The starting design was a 64-residue minibinder with three helices, lying against a fimbrial protein from Escherichia mainly through its second helix. Structures and outcomes alike were computed rather than measured, so every statement about binding rests on a prediction.

Target sequence: MLSKKNAIIPTTGISEYAFWCIIELCSVRSDKVIKALYEYMVLKHSRNVSCNNNGVSNGYFGCCLAKVEHVIRIVEELLSHHNGAAKKEDLAVIEK

Starting binder sequence: SLEEIKEEAIEKAKELRELMIEKGLSKKQAEKRKKFYSDRVRDAKSEEEVREWLKKIEKGIGNL

This is the structural model for those sequences.
């Protein structure tokens, strides 16, 4: 169960590198949506500005953003599981 | 000139695309990144703005 205060990958203010990784994972196909997502997630423009600048409806953008956010949560879950497994192995070695 | 720096930045975006493909990354993603940066460069209105996009493209190349 993920905590909001411990989010590893924020939905706004992400790096260009993280953005392009997310775009590939989510299979976003629309050039207009990619441009709107970049303005929102990387440049931290408002949702309305991001959609209006790129000719994307707010409703459709919302659907795409929800898919992106879901993928981000799954990635965070995988990272958390991996780190927890590694920590248990380290503790077992140390305790003996 | 503005047009000259735009041409330089667009050529760099093409280089990013080719390097991505050479490294075995998705051809579809390479084309989308090249198109994204090329569109931003073409729409830029000053040399400063183009140079900011050129820096982003160059950083993308360096991360490969």
């Amino acid at each position: 169960m993920l905590s909001k205060k411990n989010a590893i990958i924020p939905t706004t203010g992400i790096s260009e590198y993280a953005f392009w990784c997310i775009i590939e994972l989510c299979s976003v196909r629309s050039d207009k949506v990619i441009k709107a997502l970049y303005e929102y997630m990387v440049l931290k423009h408002s949702r309305n500005v991001s959609c209006n600048n790129n000719g994307v409806s707010n409703g459709y953008f919302g659907c795409c953003l929800a898919k992106v956010e879901h993928v981000i949560r799954i990635v965070e879950e995988l990272l958390s599981h991996h780190n927890g497994a590694a920590k248990k192995e380290d503790l077992a070695v140390i305790e003996k | 000139s503005l047009e000259e720096i735009k041409e330089e930045a667009i050529e760099k975006a093409k280089e990013l695309r080719e390097l991505m493909i050479e490294k075995g990354l998705s051809k579809k993603q390479a084309e989308k990144r090249k198109k994204f940066y090329s569109d931003r460069v073409r729409d830029a209105k000053s040399e400063e703005e183009v140079r900011e996009w050129l820096k982003k493209i160059e950083k993308g190349i360096g991360n490969l």

Along helix 2, the binder's R33 lay against target W20, and F36 rested among target W20, K35 and Y38. Binder Y37 hydrogen-bonded to target E16 and W20, as binder Q29 did to E24 and the backbone of W20. Salt bridges joined the binder's K32, D39 and R40 to the target's D31, K35 and E39, respectively. From helix 3, W53 met target Y38 and K56 paired with target E16. A script chose the binder mutations, and each step was built on and compared with the best design so far.

The first step, L25K, replaced a leucine in the loop before helix 2 that had no lasting contact with the target. Predicted binding was stronger, and the mutation was kept. The lysine formed a salt bridge with target E24, and binder F36 additionally reached target I34. A long, positively charged side chain probably made use of an acidic partner that leucine could not engage.

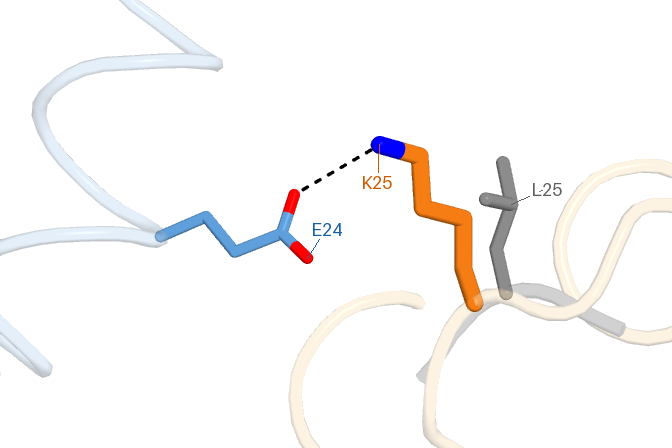
L25K beside target E24, with the old side chain in gray, the new one in orange and the target in blue. These views use one predicted model apiece and draw its polar contacts as dashes; the text follows the consensus of the predictions, so the two can differ.

K25N then exchanged that lysine, the partner of target E24, for asparagine. The calculation disfavored it, so K25 stayed. Asparagine only grazed E24, while binder F36 and Y37 lost their packing with target I34 and W20, respectively. It seemed to lack both the reach and the charge for this position.

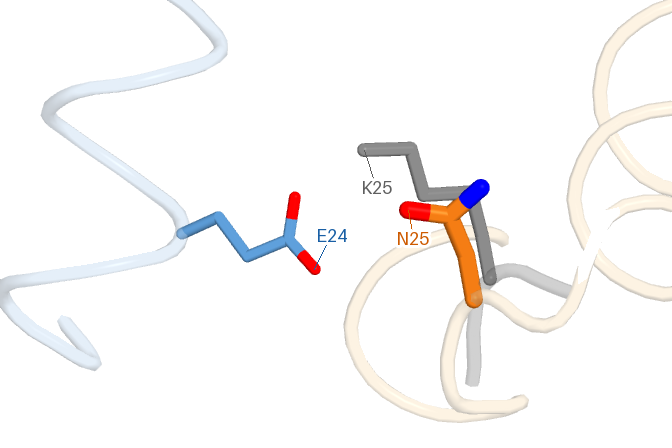
K25N with target E24.

In helix 2, K32Y altered a lysine that, in this model, hydrogen-bonded to the backbone of target V28. Predicted binding was much weaker, and the mutation was dropped. Tyrosine merely brushed target R29 and D31. The binder's F36 and Y37 lost packing, its K56 lost a hydrogen bond to target Y38, and its K35 came close to the target's like-charged K35. The bulky ring may have fitted poorly beside the target loop and shifted the helix.

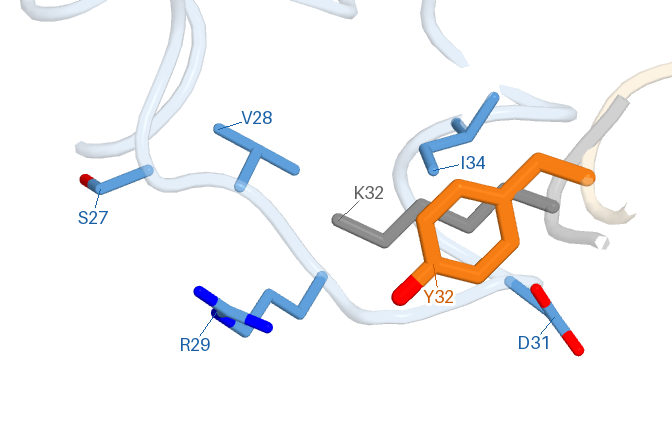
K32Y near target V28, R29, D31 and I34.

The next step, D39N, neutralized an aspartate that formed a salt bridge with target K35 but also sat near the acidic target D31. This was expected to hurt and was not retained. Asparagine held no persistent contact, although binder K25 settled against target E24. Since the two side chains are similar in size, the attraction to the lysine probably outweighed any repulsion from D31.

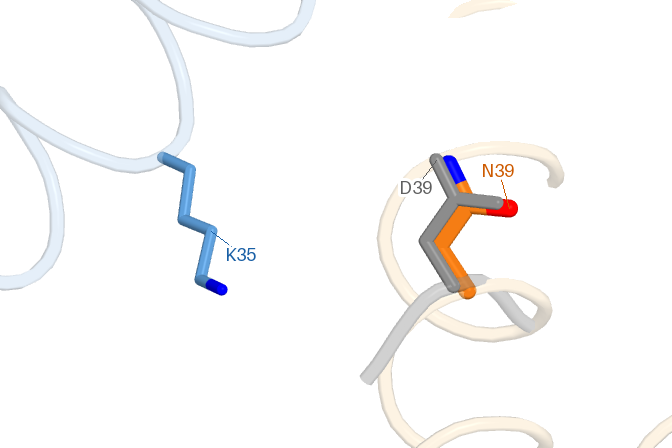
D39N with target K35.

F36S changed the phenylalanine nestled among target W20, I34, K35 and Y38. It was predicted to be severely damaging, and F36 remained. The variant could not be placed reliably on the target. Serine is small and polar, and presumably left bare the nonpolar surface that the ring had covered.

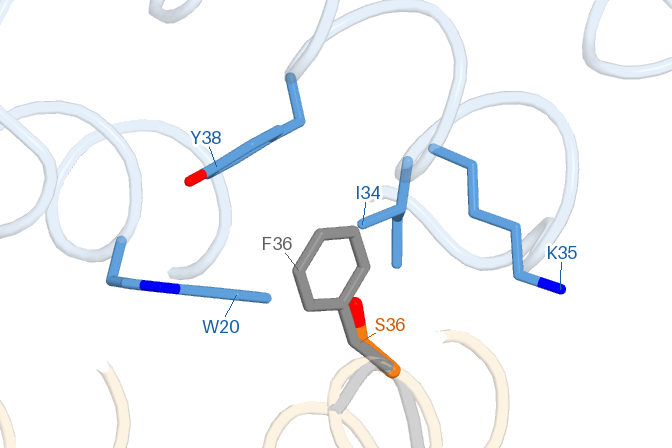
F36S, laid onto the earlier design's pose, with target W20, I34, K35 and Y38.

Near the end of helix 3, N63Q lengthened an asparagine that only skimmed target Y17. The calculation favored this mutation, and it joined K25 in the best design so far. Glutamine lay against Y17, although binder F36 gave up its contact with target I34. The extra methylene group likely supplied the reach needed to meet the ring.

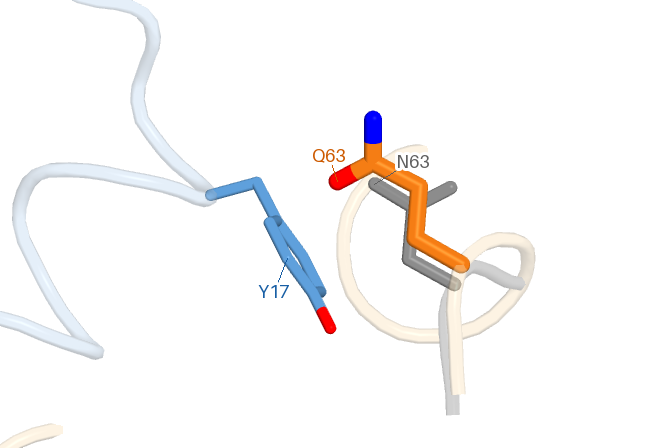
N63Q with target Y17.

S26H was made at a loop serine with no regular partner on the target. Predicted binding was essentially unchanged, and serine stayed. Histidine found no partner either, suggesting that this position contributed little despite being next to binder K25.

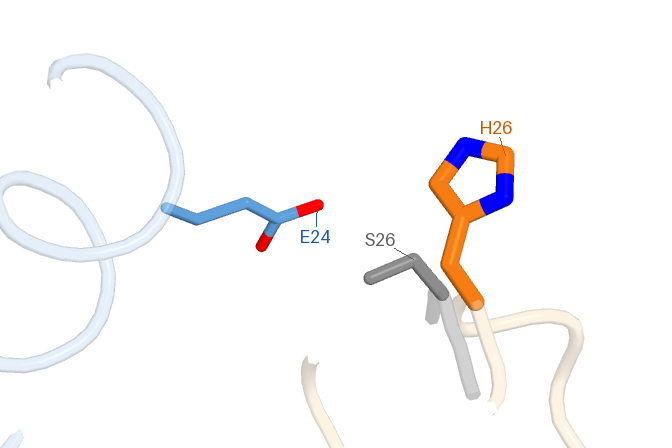
S26H in the vicinity of target E24.

R33W and Q63W were introduced together, replacing the arginine that lay against target W20 and the glutamine that met target Y17. The pair was strongly disfavored by the calculation and was discarded. No dependable arrangement of the complex emerged. Either tryptophan might have been too bulky for its place, but their effects could not be separated.

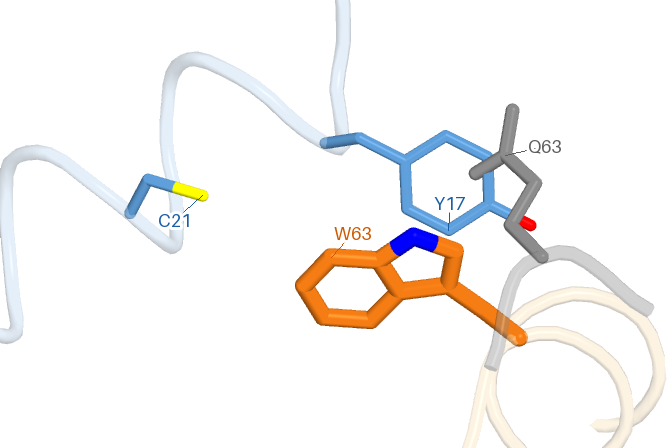
Q63W with target Y17 and C21.

Another step combined K28R, at a lysine close to the like-charged target R29, with F36V, at the ring touching target W20, K35 and Y38. Predicted binding was far weaker, and neither was kept. Arginine left a positive charge beside target R29, while valine still touched target W20 and Y38 but no longer K35. Given the serine result, a smaller side chain at position 36 was a plausible cause, though K28R may have contributed.

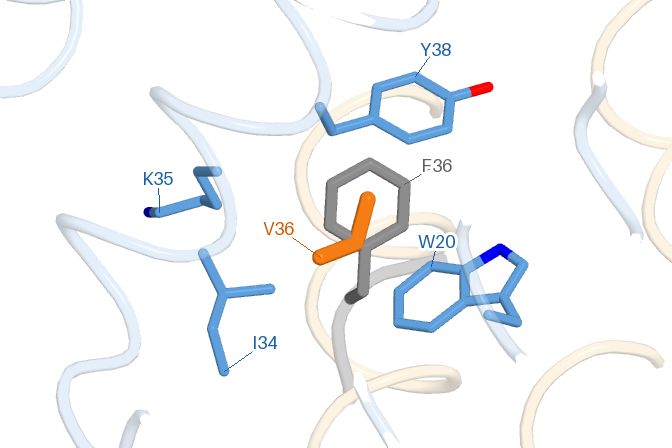
F36V among target W20, I34, K35 and Y38.

R40Q replaced an arginine in helix 2 that leaned on target K35 and formed a salt bridge with target E39. It was predicted to be advantageous and was carried forward. Glutamine made only glancing contact with target K35, and the salt bridge was gone, so the contacts did not explain the gain. One possibility is that removing a positive charge beside that lysine was worth more than the bridge.

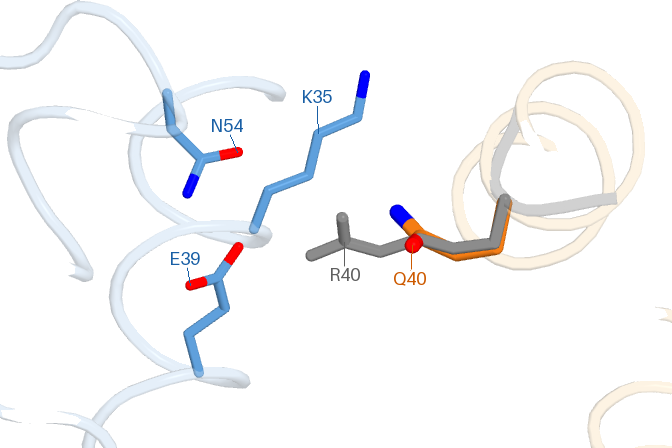
R40Q with target K35, E39 and N54.

In helix 1, E11S changed a glutamate that had no sustained contact with the target. The mutation was predicted to be tolerated, without benefit, and was not adopted. Serine was equally uninvolved, as would be expected away from the interface.

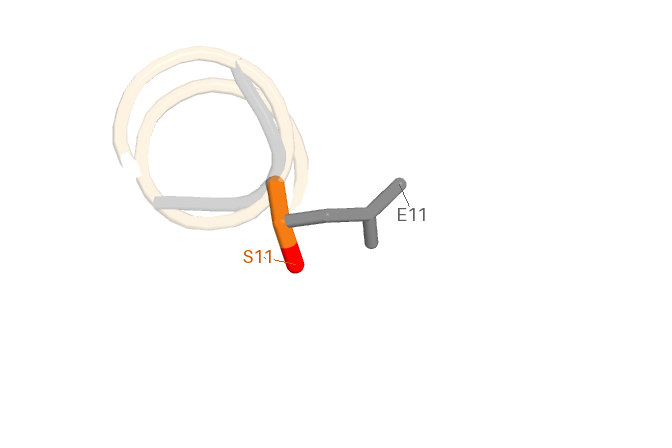
E11S, with no target residue near enough to be drawn.

K28D and Q29F were then made together at the start of helix 2, where the lysine lightly touched target R29 and the glutamine rested on target E24. They were expected to help, and both entered the best design so far. Aspartate remained in marginal contact with target R29, whereas phenylalanine spread across target W20, I23 and E24. Binder K32 exchanged its backbone hydrogen bond from target V28 to R29 and gained a salt bridge to target D31, which binder K35 relinquished. Added nonpolar packing and a more suitable charge near the arginine were both possible reasons, and neither mutation could be credited alone.

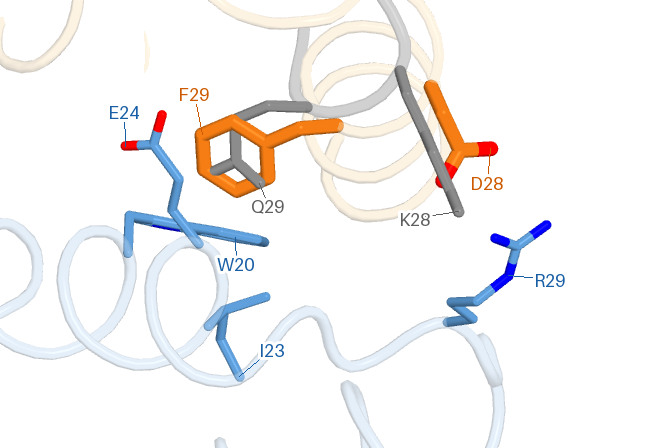
Q29F and K28D with target W20, I23, E24 and R29.

K25N was next paired with F29I, changing the lysine bridged to target E24 and the ring covering target W20, I23 and E24. The combination was predicted to be highly damaging, and both were set aside. Asparagine hydrogen-bonded to E24, and isoleucine touched the same residues as the ring had. However, binder Y37 lost its packing with target W20, and the salt bridge to target D31 passed from binder K32 to binder K35. K25N had already been disfavored alone in an earlier design, so it probably contributed, while the share due to isoleucine remained unknown.

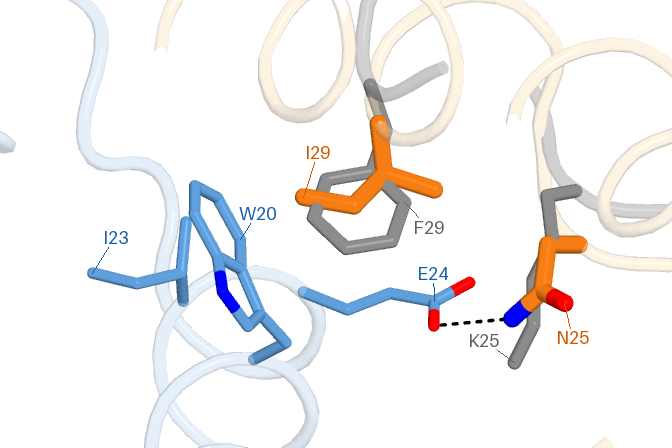
F29I and K25N with target W20, I23 and E24.

F36Y added a hydroxyl group to the ring seated against target W20, K35 and Y38. Predicted binding was weaker, so phenylalanine was retained. Tyrosine kept those contacts and added target I34, and binder K35 paired with target D31. The contacts alone did not account for the decline, but the hydroxyl may have been costly to bury in a largely nonpolar site.

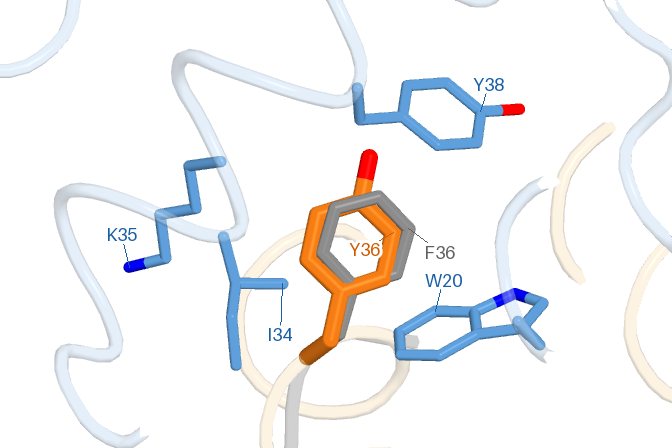
F36Y among target W20, I34, K35 and Y38.

With K32N, the binder gave up a lysine that hydrogen-bonded to the backbone of target R29, lay against R29 and I34, and formed a salt bridge with D31. The calculation was about indifferent, and K32 stayed. Asparagine kept only the contact with target I34. Binder K35 took over the bridge to target D31, perhaps compensating, although binder D39 also came near that acid. This suggested that the earlier trouble with tyrosine arose more from bulk than from lost charge.

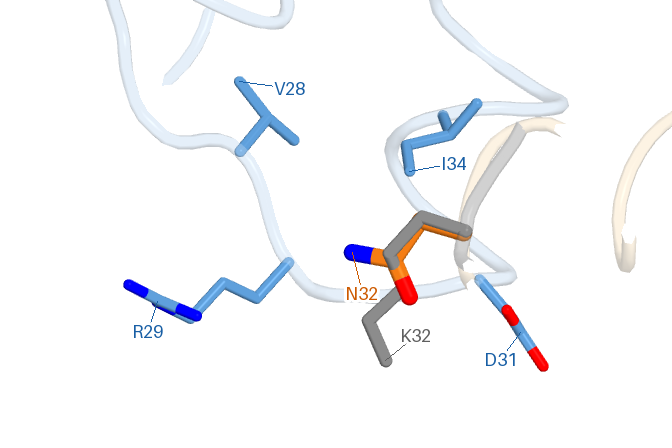
K32N with target V28, R29, D31 and I34.

K35P put proline in place of the binder lysine resting against target D31, in the middle of helix 2. It was expected to hurt greatly and was rejected. Proline scarcely reached D31, binder K32 lost its hydrogen bond and salt bridge to the target, and binder Y37 lost its hydrogen bond to target E16. Proline cannot donate a backbone hydrogen bond, and losses on both sides of it suggested a distorted helix.

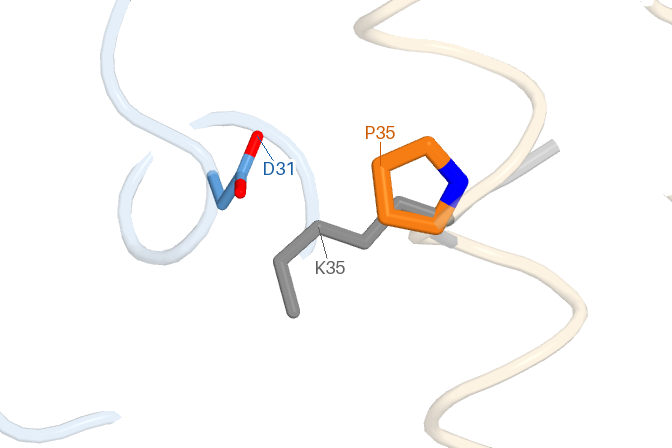
K35P with target D31.

F29M substituted a flexible chain for the ring that spanned target W20, I23 and E24. The calculation disfavored the change, leaving F29 in place. Methionine still met I23 and E24 but not W20, and binder Y37 also lost its packing with that tryptophan. A broad, flat ring appeared to cover this patch more fully.

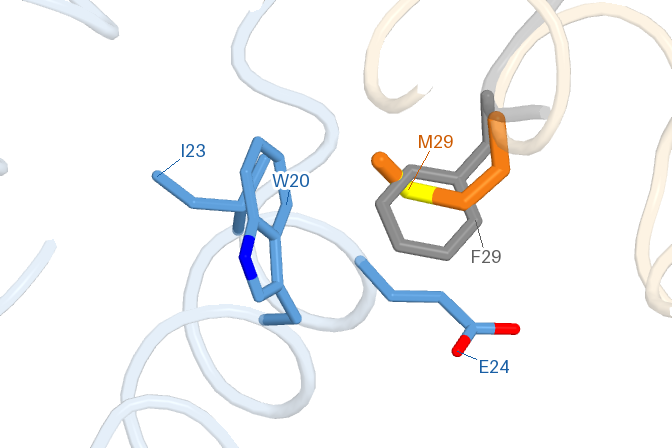
F29M with target W20, I23 and E24.

R33L replaced the arginine lying along target W20. Predicted binding was much weaker, and arginine was kept. As with the earlier variant containing R33W, the binder's placement became uncertain. Arginine can set its flat, positively charged end against an aromatic ring, an interaction that neither replacement offers and that may have been important here.

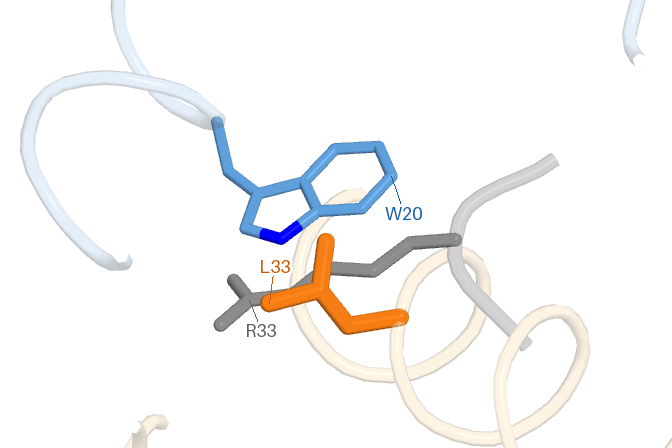
R33L with target W20.

The best design overall carried L25K, K28D, Q29F, R40Q and N63Q. It was predicted to bind far more strongly than the starting design, and its interface was modelled with confidence.

Final binder sequence: SLEEIKEEAIEKAKELRELMIEKGKSKDFAEKRKKFYSDQVRDAKSEEEVREWLKKIEKGIGQL

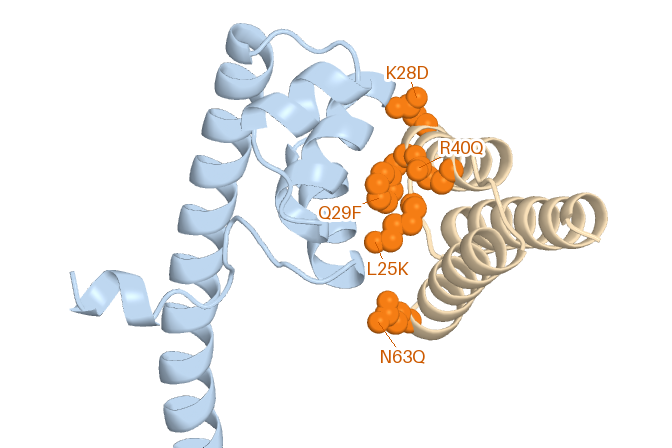
The whole final complex, with the target in pale blue, the binder in pale orange and the side chains that differ from the start as orange spheres.

The predictions favored an unbroken second helix covering the target's W20 and the nearby I23, K35 and Y38. At its center, the binder needed phenylalanine at 36 and arginine at 33, and phenylalanine fared better than methionine at 29. Binder Y37, W53 and K56 also engaged the target but were never varied. Around this core, the calculation preferred lysine at 25 for target E24, aspartate at 39 for target K35, and glutamine at 63 to reach target Y17. Glutamine was preferred to arginine at 40, whereas aspartate at 28 was favored only as part of a pair. Position 32 accepted lysine or asparagine, and the changes at 11 and 26 made little difference. The predictions argued against a small or hydroxyl-bearing side chain at 36, leucine at 33, a bulky ring at 32, loss of the charge at 25 or 39, and proline within the binding helix.